The binder covers a patch of strands and adjoining loops, where aromatic and aliphatic side chains lie among polar ones, on a PilZ domain-containing protein from an Anaerolineales bacterium. This 83-residue minibinder meets the patch mainly with its first helix, helped by its first two strands.

Target sequence: MSTQRKEPRKKLMAFTPVYDLRHKTLLGFVSDLTMKGAMVIGEKSVEVEKHFILGIEFPEAPPTMSATRIVVPARVAWCRQEEGPQNFNIGFEFTEVSAENGAVVEAVLARYQFRSVLDKSDLES

Starting binder: EEEEDDDEVFDKFRRRAVPYLMKFFKKMQRKGARIFVDIDEDDDGNYSLYAEAYDDDDIYILYLVYDRDNDRVYVVLVTIRRR

Co-folded model of the target and the binder:
Amino acid sequence: MSTQRKEPRKKLMAFTPVYDLRHKTLLGFVSDLTMKGAMVIGEKSVEVEKHFILGIEFPEAPPTMSATRIVVPARVAWCRQEEGPQNFNIGFEFTEVSAENGAVVEAVLARYQFRSVLDKSDLES
Amino acid sequence: EEEEDDDEVFDKFRRRAVPYLMKFFKKMQRKGARIFVDIDEDDDGNYSLYAEAYDDDDIYILYLVYDRDNDRVYVVLVTIRRR
Repeated sequence: MSTQRKEPRKKLMAFTPVYDLRHKTLLGFVSDLTMKGAMVIGEKSVEVEKHFILGIEFPEAPPTMSATRIVVPARVAWCRQEEGPQNFNIGFEFTEVSAENGAVVEAVLARYQFRSVLDKSDLES
Repeated sequence: EEEEDDDEVFDKFRRRAVPYLMKFFKKMQRKGARIFVDIDEDDDGNYSLYAEAYDDDDIYILYLVYDRDNDRVYVVLVTIRRR
């Protein structure tokens, strides 16, 4: 059985905010999400291998969860400047995924799609 | 060049939209406003984004329409009194 559900249409999600909770700053927006990590579009570069505590605020709570937000430790796996100044893609790898956080991510992926294909190999399970 | 694949068009839309959304989110976060964002795609492959935030007094709306033929966004910012 595929990990994708047969649904008529998933909602499009592209601008879920991601915060650096230690410094209380907005890092950018999720452009892609998997069970193992997230790609974020932001305005500043970040140091590869740097560790963050990320707050990711999803637009709706999953039906089985009481929270619309996860707090997840992550490290920067890569950071790439795109066209123009202050246009960065940041690849985060989650370093710990609790059962609770994993359930939220799974529910989000079941209801939403991300239209980012910059690293399709990371989207396969 | 008028025919781009959907992923390339979406990437251009994102790049054009991010600065406006960063400003909107930062401003609304300082107000303690709850933010909602929705994205739509029309039959021609043009993306639009609707962002809404509100506090006790006002509704703030950011509406973006991406013109894929010209690689530009049209931006509307509206404040509506709740009364």

All structures and outcomes here are computed, not measured, so real binding may differ. Each candidate is made by mutating the incumbent, the best binder so far, and is compared with it.

Is the K23R candidate worth pursuing for binding? Not for binding, which is predicted to be unchanged. Neither lysine nor arginine at this position of the binder's helix keeps a lasting contact with the target, and the positive charge is preserved. The starting design remains the incumbent.

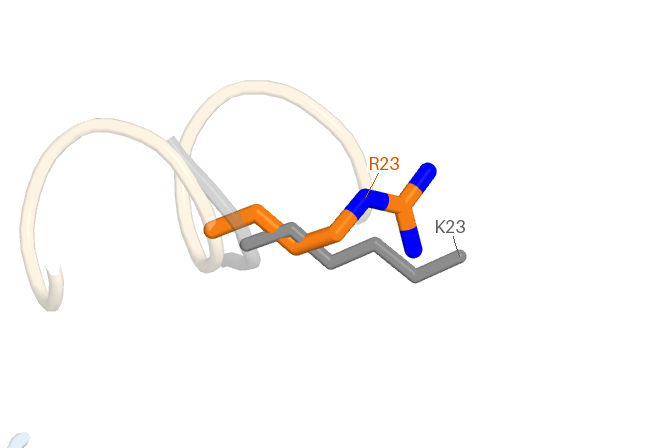
K23R, with the old side chain gray and the new one orange; target residues, blue in close-ups, are too distant to be drawn here. Each close-up shows one of several predicted models, with close polar atoms joined by dashes; a bond that most other predictions lack is treated as absent in the text.

Is the Q29M+I39V candidate going to bind the target worse? No, it is predicted to bind better, and it becomes the incumbent. Binder Met29 lies against target Tyr19 as the glutamine did, and its less polar side chain may suit the ring better. On the binder's first strand, Val39 keeps target Phe15 but gives up target Ala14. Either mutation could account for the gain.

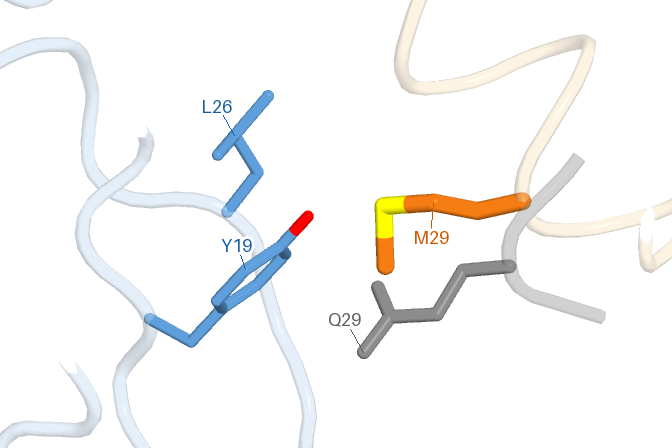
Q29M beside target Tyr19 and Leu26.

If the incumbent acquires R14I+F25A, which direction would binding move? Downward, by prediction, so neither is kept. Binder Arg14 touches target Ser31 and Ile41 and hydrogen-bonds to that serine's backbone, whereas isoleucine reaches only target Phe15. Binder Ala25 retains target Phe29 but loses Pro17 and Leu26, and the binder shifts. Both shorter side chains probably leave useful surface uncovered.

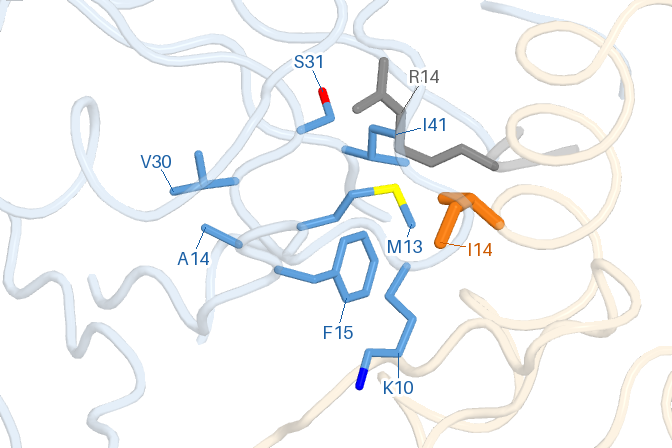
R14I with target Phe15, Ser31 and Ile41 among its neighbours.

Does F25Y damage the interface between this binder and the target? No, it is expected to benefit binding, and it is carried forward. Binder Tyr25 rests on the same target residues as the phenylalanine: Pro17, Leu26 and Phe29. As the binder resettles, its Phe10 gains target Lys11 and Phe15, and its Tyr47 also meets that lysine. No hydrogen bond appears for the new hydroxyl, so the benefit may come from the altered seating.

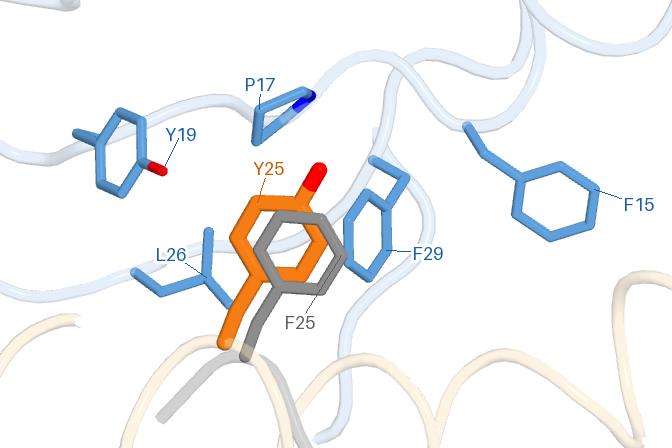
F25Y among target Phe15, Pro17, Tyr19, Leu26 and Phe29.

Where does F10W+Y25N belong: stronger binder, weaker binder, or no change? Weaker binder, as modelled. The bulkier binder Trp10 keeps target Ala14 but trades target Lys11 and Phe15 for Lys10, while binder Asn25 loses target Pro17. The binder moves, parting its Met22 from target Gly28 and its Tyr47 from target Lys11. Enlarging one ring and removing the other may both contribute.

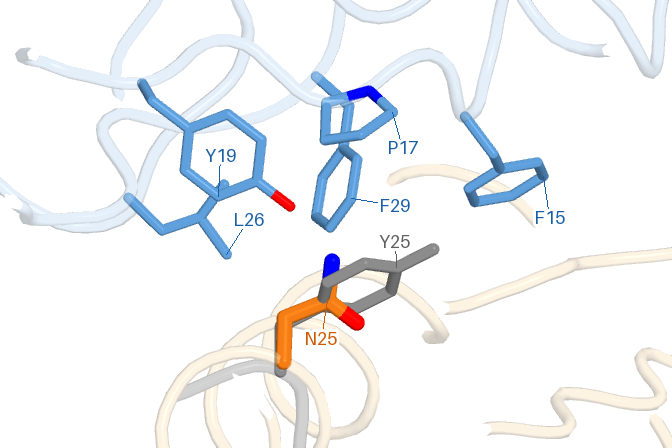
Y25N facing target Pro17, Leu26 and Phe29.

Is D6Y+F10I an upgrade over the incumbent for binding? No, it is a predicted downgrade. Binder Tyr6 leans on target Arg5 and hydrogen-bonds to it, where the aspartate had no regular partner. But in the shifted complex, binder Ile10 meets only target Met13 in place of Lys11, Ala14 and Phe15. The new hydrogen bond apparently cannot make up for the lost aromatic packing.

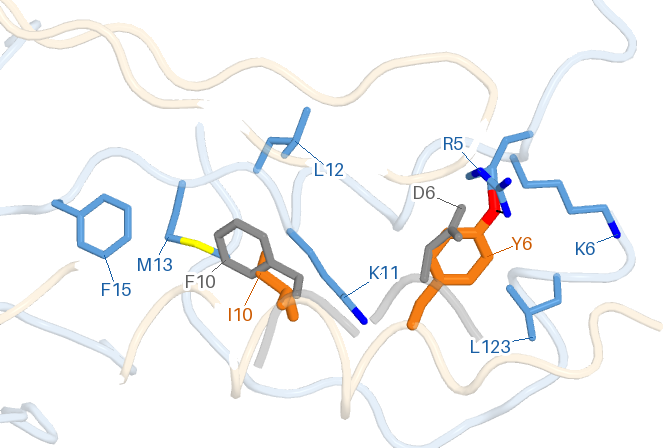
D6Y+F10I with nearby target residues, including Arg5, Lys11, Met13 and Phe15.

Is the R14Y+M29Y candidate worth pursuing for binding? No, it is expected to bind worse. Binder Tyr14 keeps target Phe15 and Ile41, exchanges Ser31 for Ala14, and hydrogen-bonds to the backbone of target Val30. Binder Tyr29 adds target Lys24 to Tyr19. These contacts do not explain the decline, though the accompanying shift takes binder Phe10 off target Phe15 and onto Arg115.

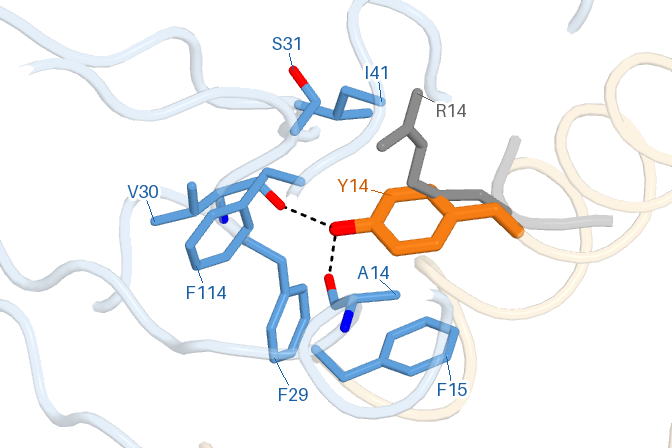
R14Y near target Ala14, Phe15, Val30, Ser31 and Ile41.

Is the M22K+K26L candidate going to bind the target worse? Yes, far worse in the prediction. In the incumbent, binder Met22 spreads across target Leu26, Leu27, Gly28, Phe29 and Glu43, and binder Lys26 forms a salt bridge with that glutamate. The candidate cannot be placed reliably, so its contacts are unknown. Putting a charge on the methionine's largely nonpolar seat is a plausible cause, although the salt bridge goes too.

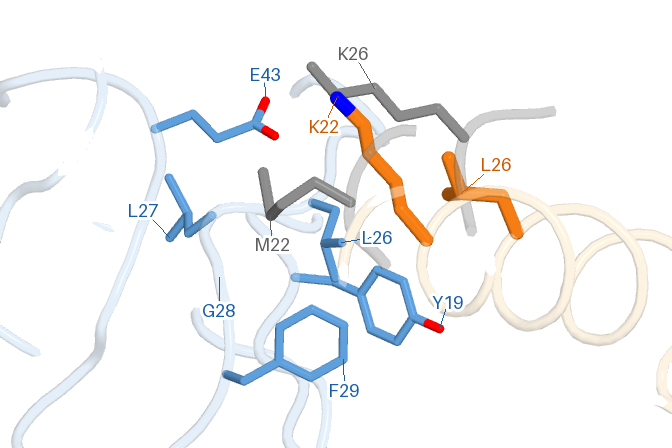
M22K+K26L with target Tyr19, Leu26 through Phe29, and Glu43.

Supposing the incumbent takes on D7S+L21V, which way would binding move? Probably nowhere; the prediction stays flat, and the pair is not adopted. Binder Ser7 gives up a salt bridge to target Lys6 and only grazes Ser116 and Val117. Binder Val21 still reaches target Phe15 and Phe29, suggesting that leucine's length is dispensable. The binder also shifts, its Phe10 trading target Lys11 and Phe15 for Leu12 and Arg115.

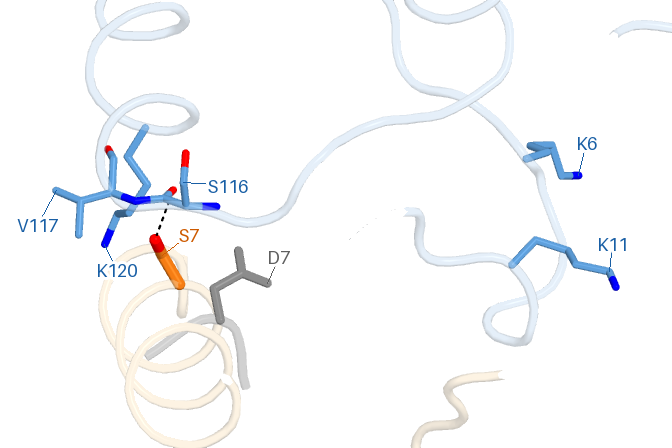
D7S near target Lys6, Ser116 and Val117.

Can you tell me whether E8R+M22Q damages the interface? Yes, predicted binding suffers badly. Binder position 8 has no stable target partner either way. Binder Gln22 holds target Leu26 and Glu43 but loses Leu27, Gly28 and Phe29 as the binder moves. That makes it the likelier culprit: glutamine is about as long as methionine, but its amide is a poor match for nonpolar surface.

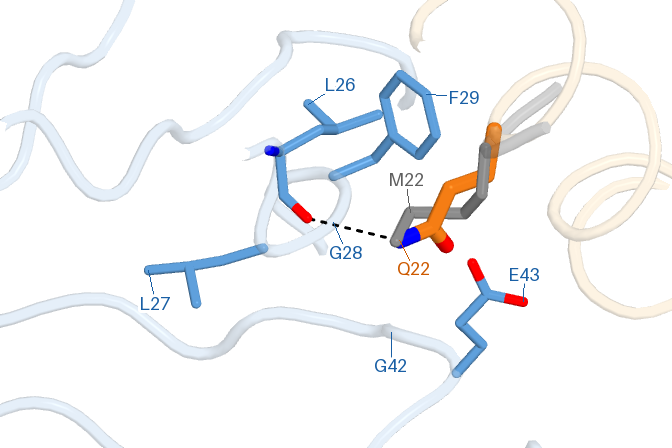
M22Q against target Leu26 through Phe29, Gly42 and Glu43.

Does K26E sort as stronger binder, weaker binder, or no change? No change is predicted, and the lysine stays. The mutation replaces the salt bridge to target Glu43 with two negative charges close together, while binder Met29 picks up target Thr25. The bridge seems to contribute little in this design, perhaps because water screens the charges.

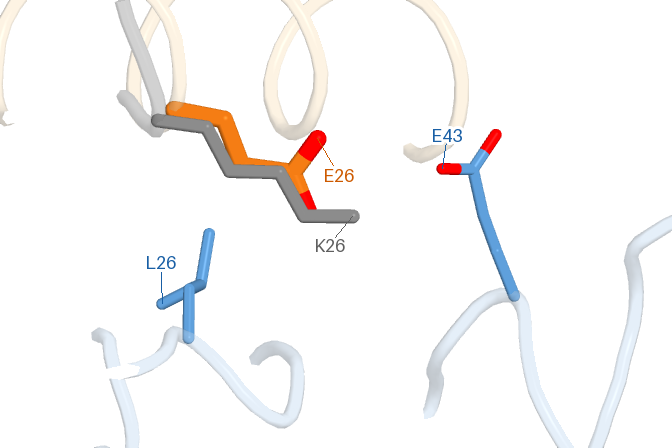
K26E beside target Leu26 and Glu43.

Is D6E+V37P an upgrade for binding? No, it is computed to be a downgrade. Binder Glu6 merely brushes target Lys6, and proline loses the contact that binder Val37 makes with target Leu12. Binder Arg14 also leaves target Ile41, and binder Ala17 leaves target Phe15. Proline lacks the backbone hydrogen used in strand pairing, so it may disturb the first strand and the helix it supports.

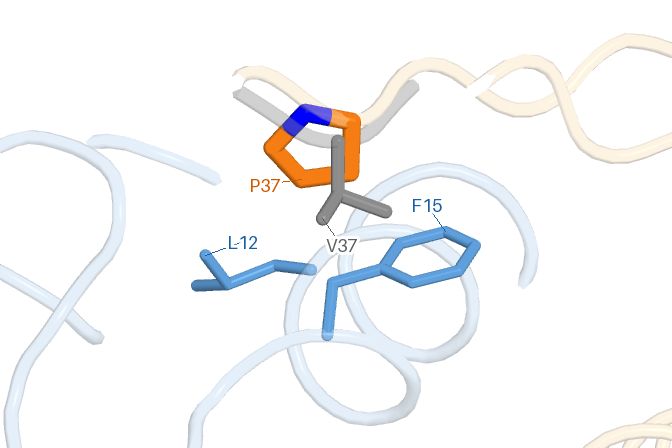
V37P with target Leu12 and Phe15.

Is the R14N+M22N candidate worth pursuing? No, its predicted binding is far worse. Short, polar asparagines replace binder Arg14, which lies on target Phe15, Ser31 and Ile41, and binder Met22, which covers target Leu26 through Phe29. No dependable arrangement of the complex emerges. Lost reach and lost nonpolar surface are likely reasons, but the two mutations cannot be separated.

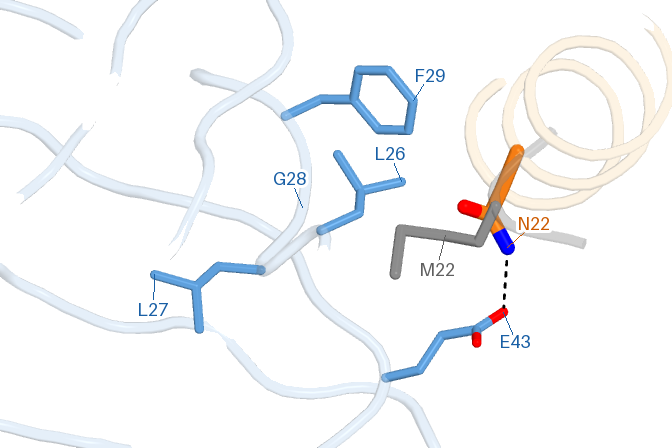
M22N with target Leu26 through Phe29 and Glu43.

Will the F10H+V39L candidate bind the target worse? Yes, worse, according to the prediction. The more polar binder His10 only skims target Leu12 and Met13, and binder Leu39 meets target Ala14 instead of Phe15. The binder shifts, and its Arg14 loses target Ser31 and Ile41 while gaining a hydrogen bond to the target's Val30 backbone. Poorer packing on the loop around target Phe15 may be responsible.

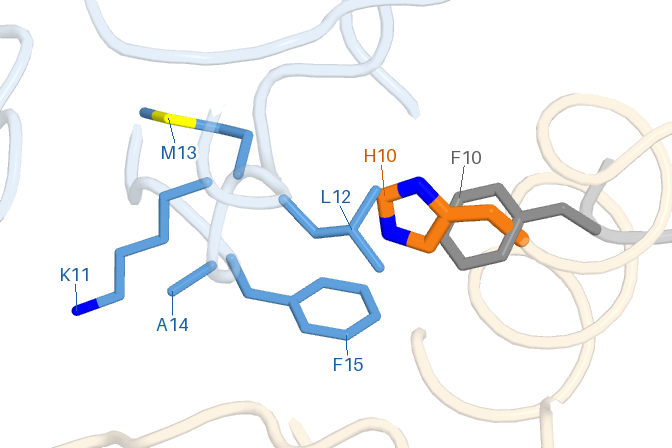
F10H alongside target Lys11 through Phe15.

If the incumbent acquires Y25E, where would binding go? Sharply downward, as modelled. Binder Glu25 hydrogen-bonds to target Tyr19 and keeps Leu26, but no longer covers target Pro17 or Phe29, and the binder changes position. Since this mutation comes alone, it is good evidence that the site prefers a broad ring to a charged group, even one that finds a partner.

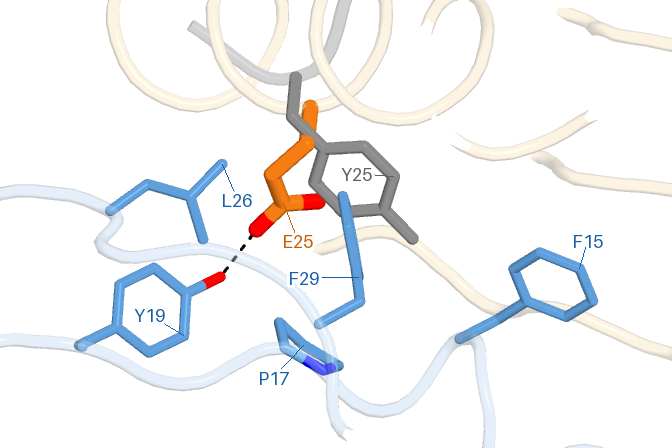
Y25E among target Pro17, Tyr19, Leu26 and Phe29.

Would D6M+M29F damage the interface? Yes, binding is expected to suffer. Binder Met6, like the aspartate, finds no lasting hold on the target, and binder Phe29 touches target Tyr19 just as methionine does. The contacts leave this result unexplained.

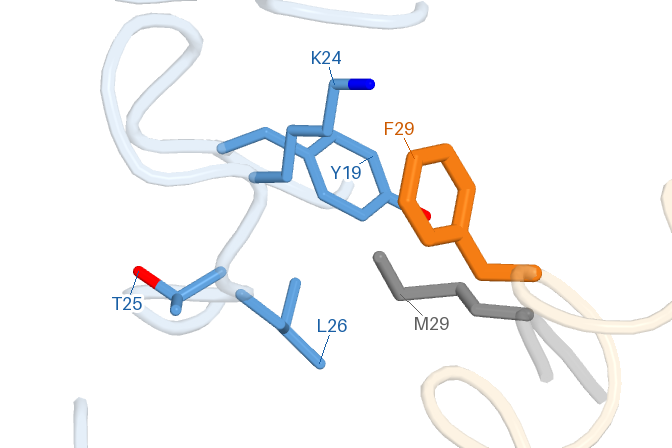
M29F near target Tyr19, Lys24, Thr25 and Leu26.

Which bin takes M29S+V39I: stronger binder, weaker binder, or no change? Weaker binder, by prediction. Binder Ser29 loses target Tyr19, probably because it is too short, while the restored binder Ile39 still meets target Phe15 in a shifted complex. This fits a useful role for binder Met29, though the return to isoleucine may also cost something.

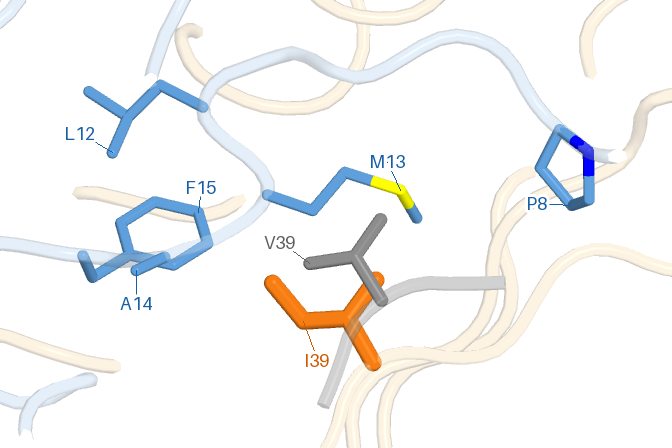
V39I near target Leu12, Ala14 and Phe15.

Is R14F+L21A an upgrade over the incumbent for binding? Yes, it is a predicted upgrade, and both mutations are kept. Binder Phe14 preserves the arginine's contacts with target Phe15, Ser31 and Ile41 and adds Phe29, while binder Ala21 still touches both of those phenylalanines. The binder reseats: its Arg15 gains a salt bridge to target Glu82 and a backbone hydrogen bond to Asn87, its Val18 reaches that asparagine, and its Phe10 leaves target Phe15. A ring paired with a smaller residue two turns along may let the helix fit better.

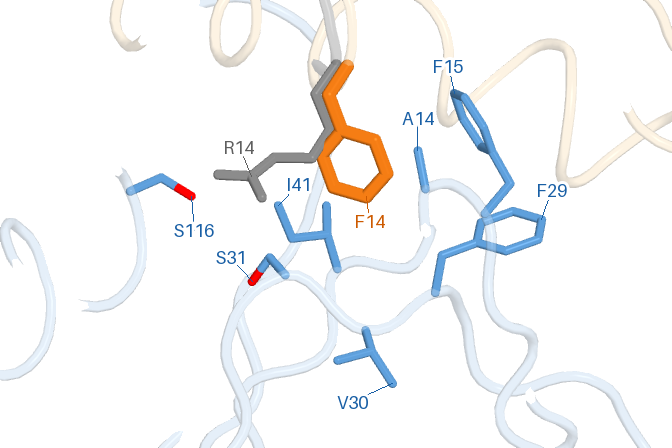
R14F among target Phe15, Phe29, Ser31 and Ile41.

Is the K26E+Y74D candidate worth pursuing for binding? No, it is modelled to bind worse. Binder Glu26 keeps target Leu26 but loses the salt bridge to Glu43, and position 74, on the binder's fourth strand, has no settled target contact before or after. Binder Val18 loses target Phe29 and Asn87, and binder Tyr25 leaves target Leu26 while hydrogen-bonding to the backbone of target Phe15. K26E alone is neutral in the earlier incumbent, so Y74D may act indirectly, or the bridge may now matter more.

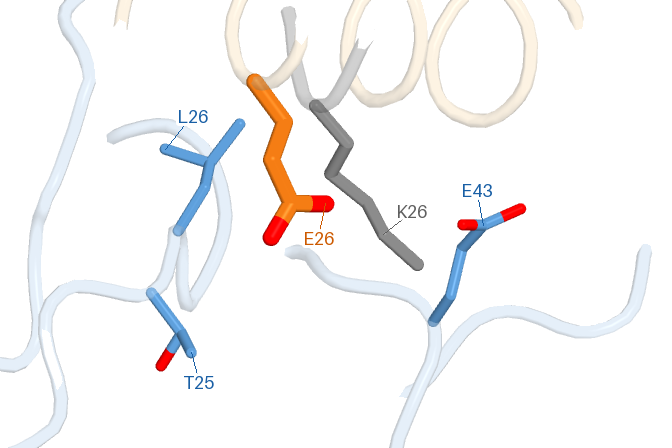
K26E with target Thr25, Leu26 and Glu43.

The best design overall carries R14F+L21A+F25Y+Q29M+I39V. It is predicted to bind far better than the start, with a confidently modelled interface.

Final binder: EEEEDDDEVFDKFFRRAVPYAMKFYKKMMRKGARIFVDVDEDDDGNYSLYAEAYDDDDIYILYLVYDRDNDRVYVVLVTIRRR

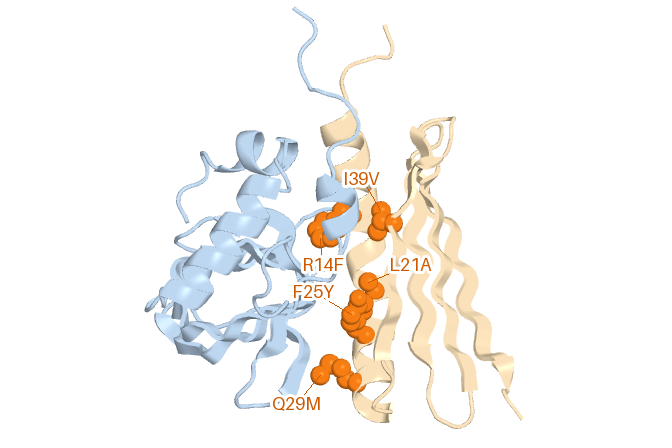
The whole final complex, with the target pale blue, the binder pale orange and the side chains that differ from the start as orange spheres.

What, then, does this target want from a binder? The predictions favor a largely nonpolar helix face laid over target Phe15, Phe29 and their neighbours. The clearest preferences are for methionine at binder position 22, across target Leu26 through Phe29, and an aromatic ring at 25, preferably tyrosine, over target Pro17. They also favor phenylalanine at binder position 10, phenylalanine at 14 together with alanine at 21, and methionine at 29 together with valine at 39. Of these positions, only 25 is tested on its own.

The predictions argue against polar or charged replacements at binder positions 22 and 25, and against proline in the first strand. Extra rings are no general remedy, since candidates with tryptophan at binder position 10, tyrosine at 14 or an aromatic at 29 all fare worse. Salt bridges from binder Asp7, Arg15 and Lys26 to target Arg115, Glu82 and Glu43 accompany the best fit, but the predictions do not favor gaining a polar contact at the expense of the central packing.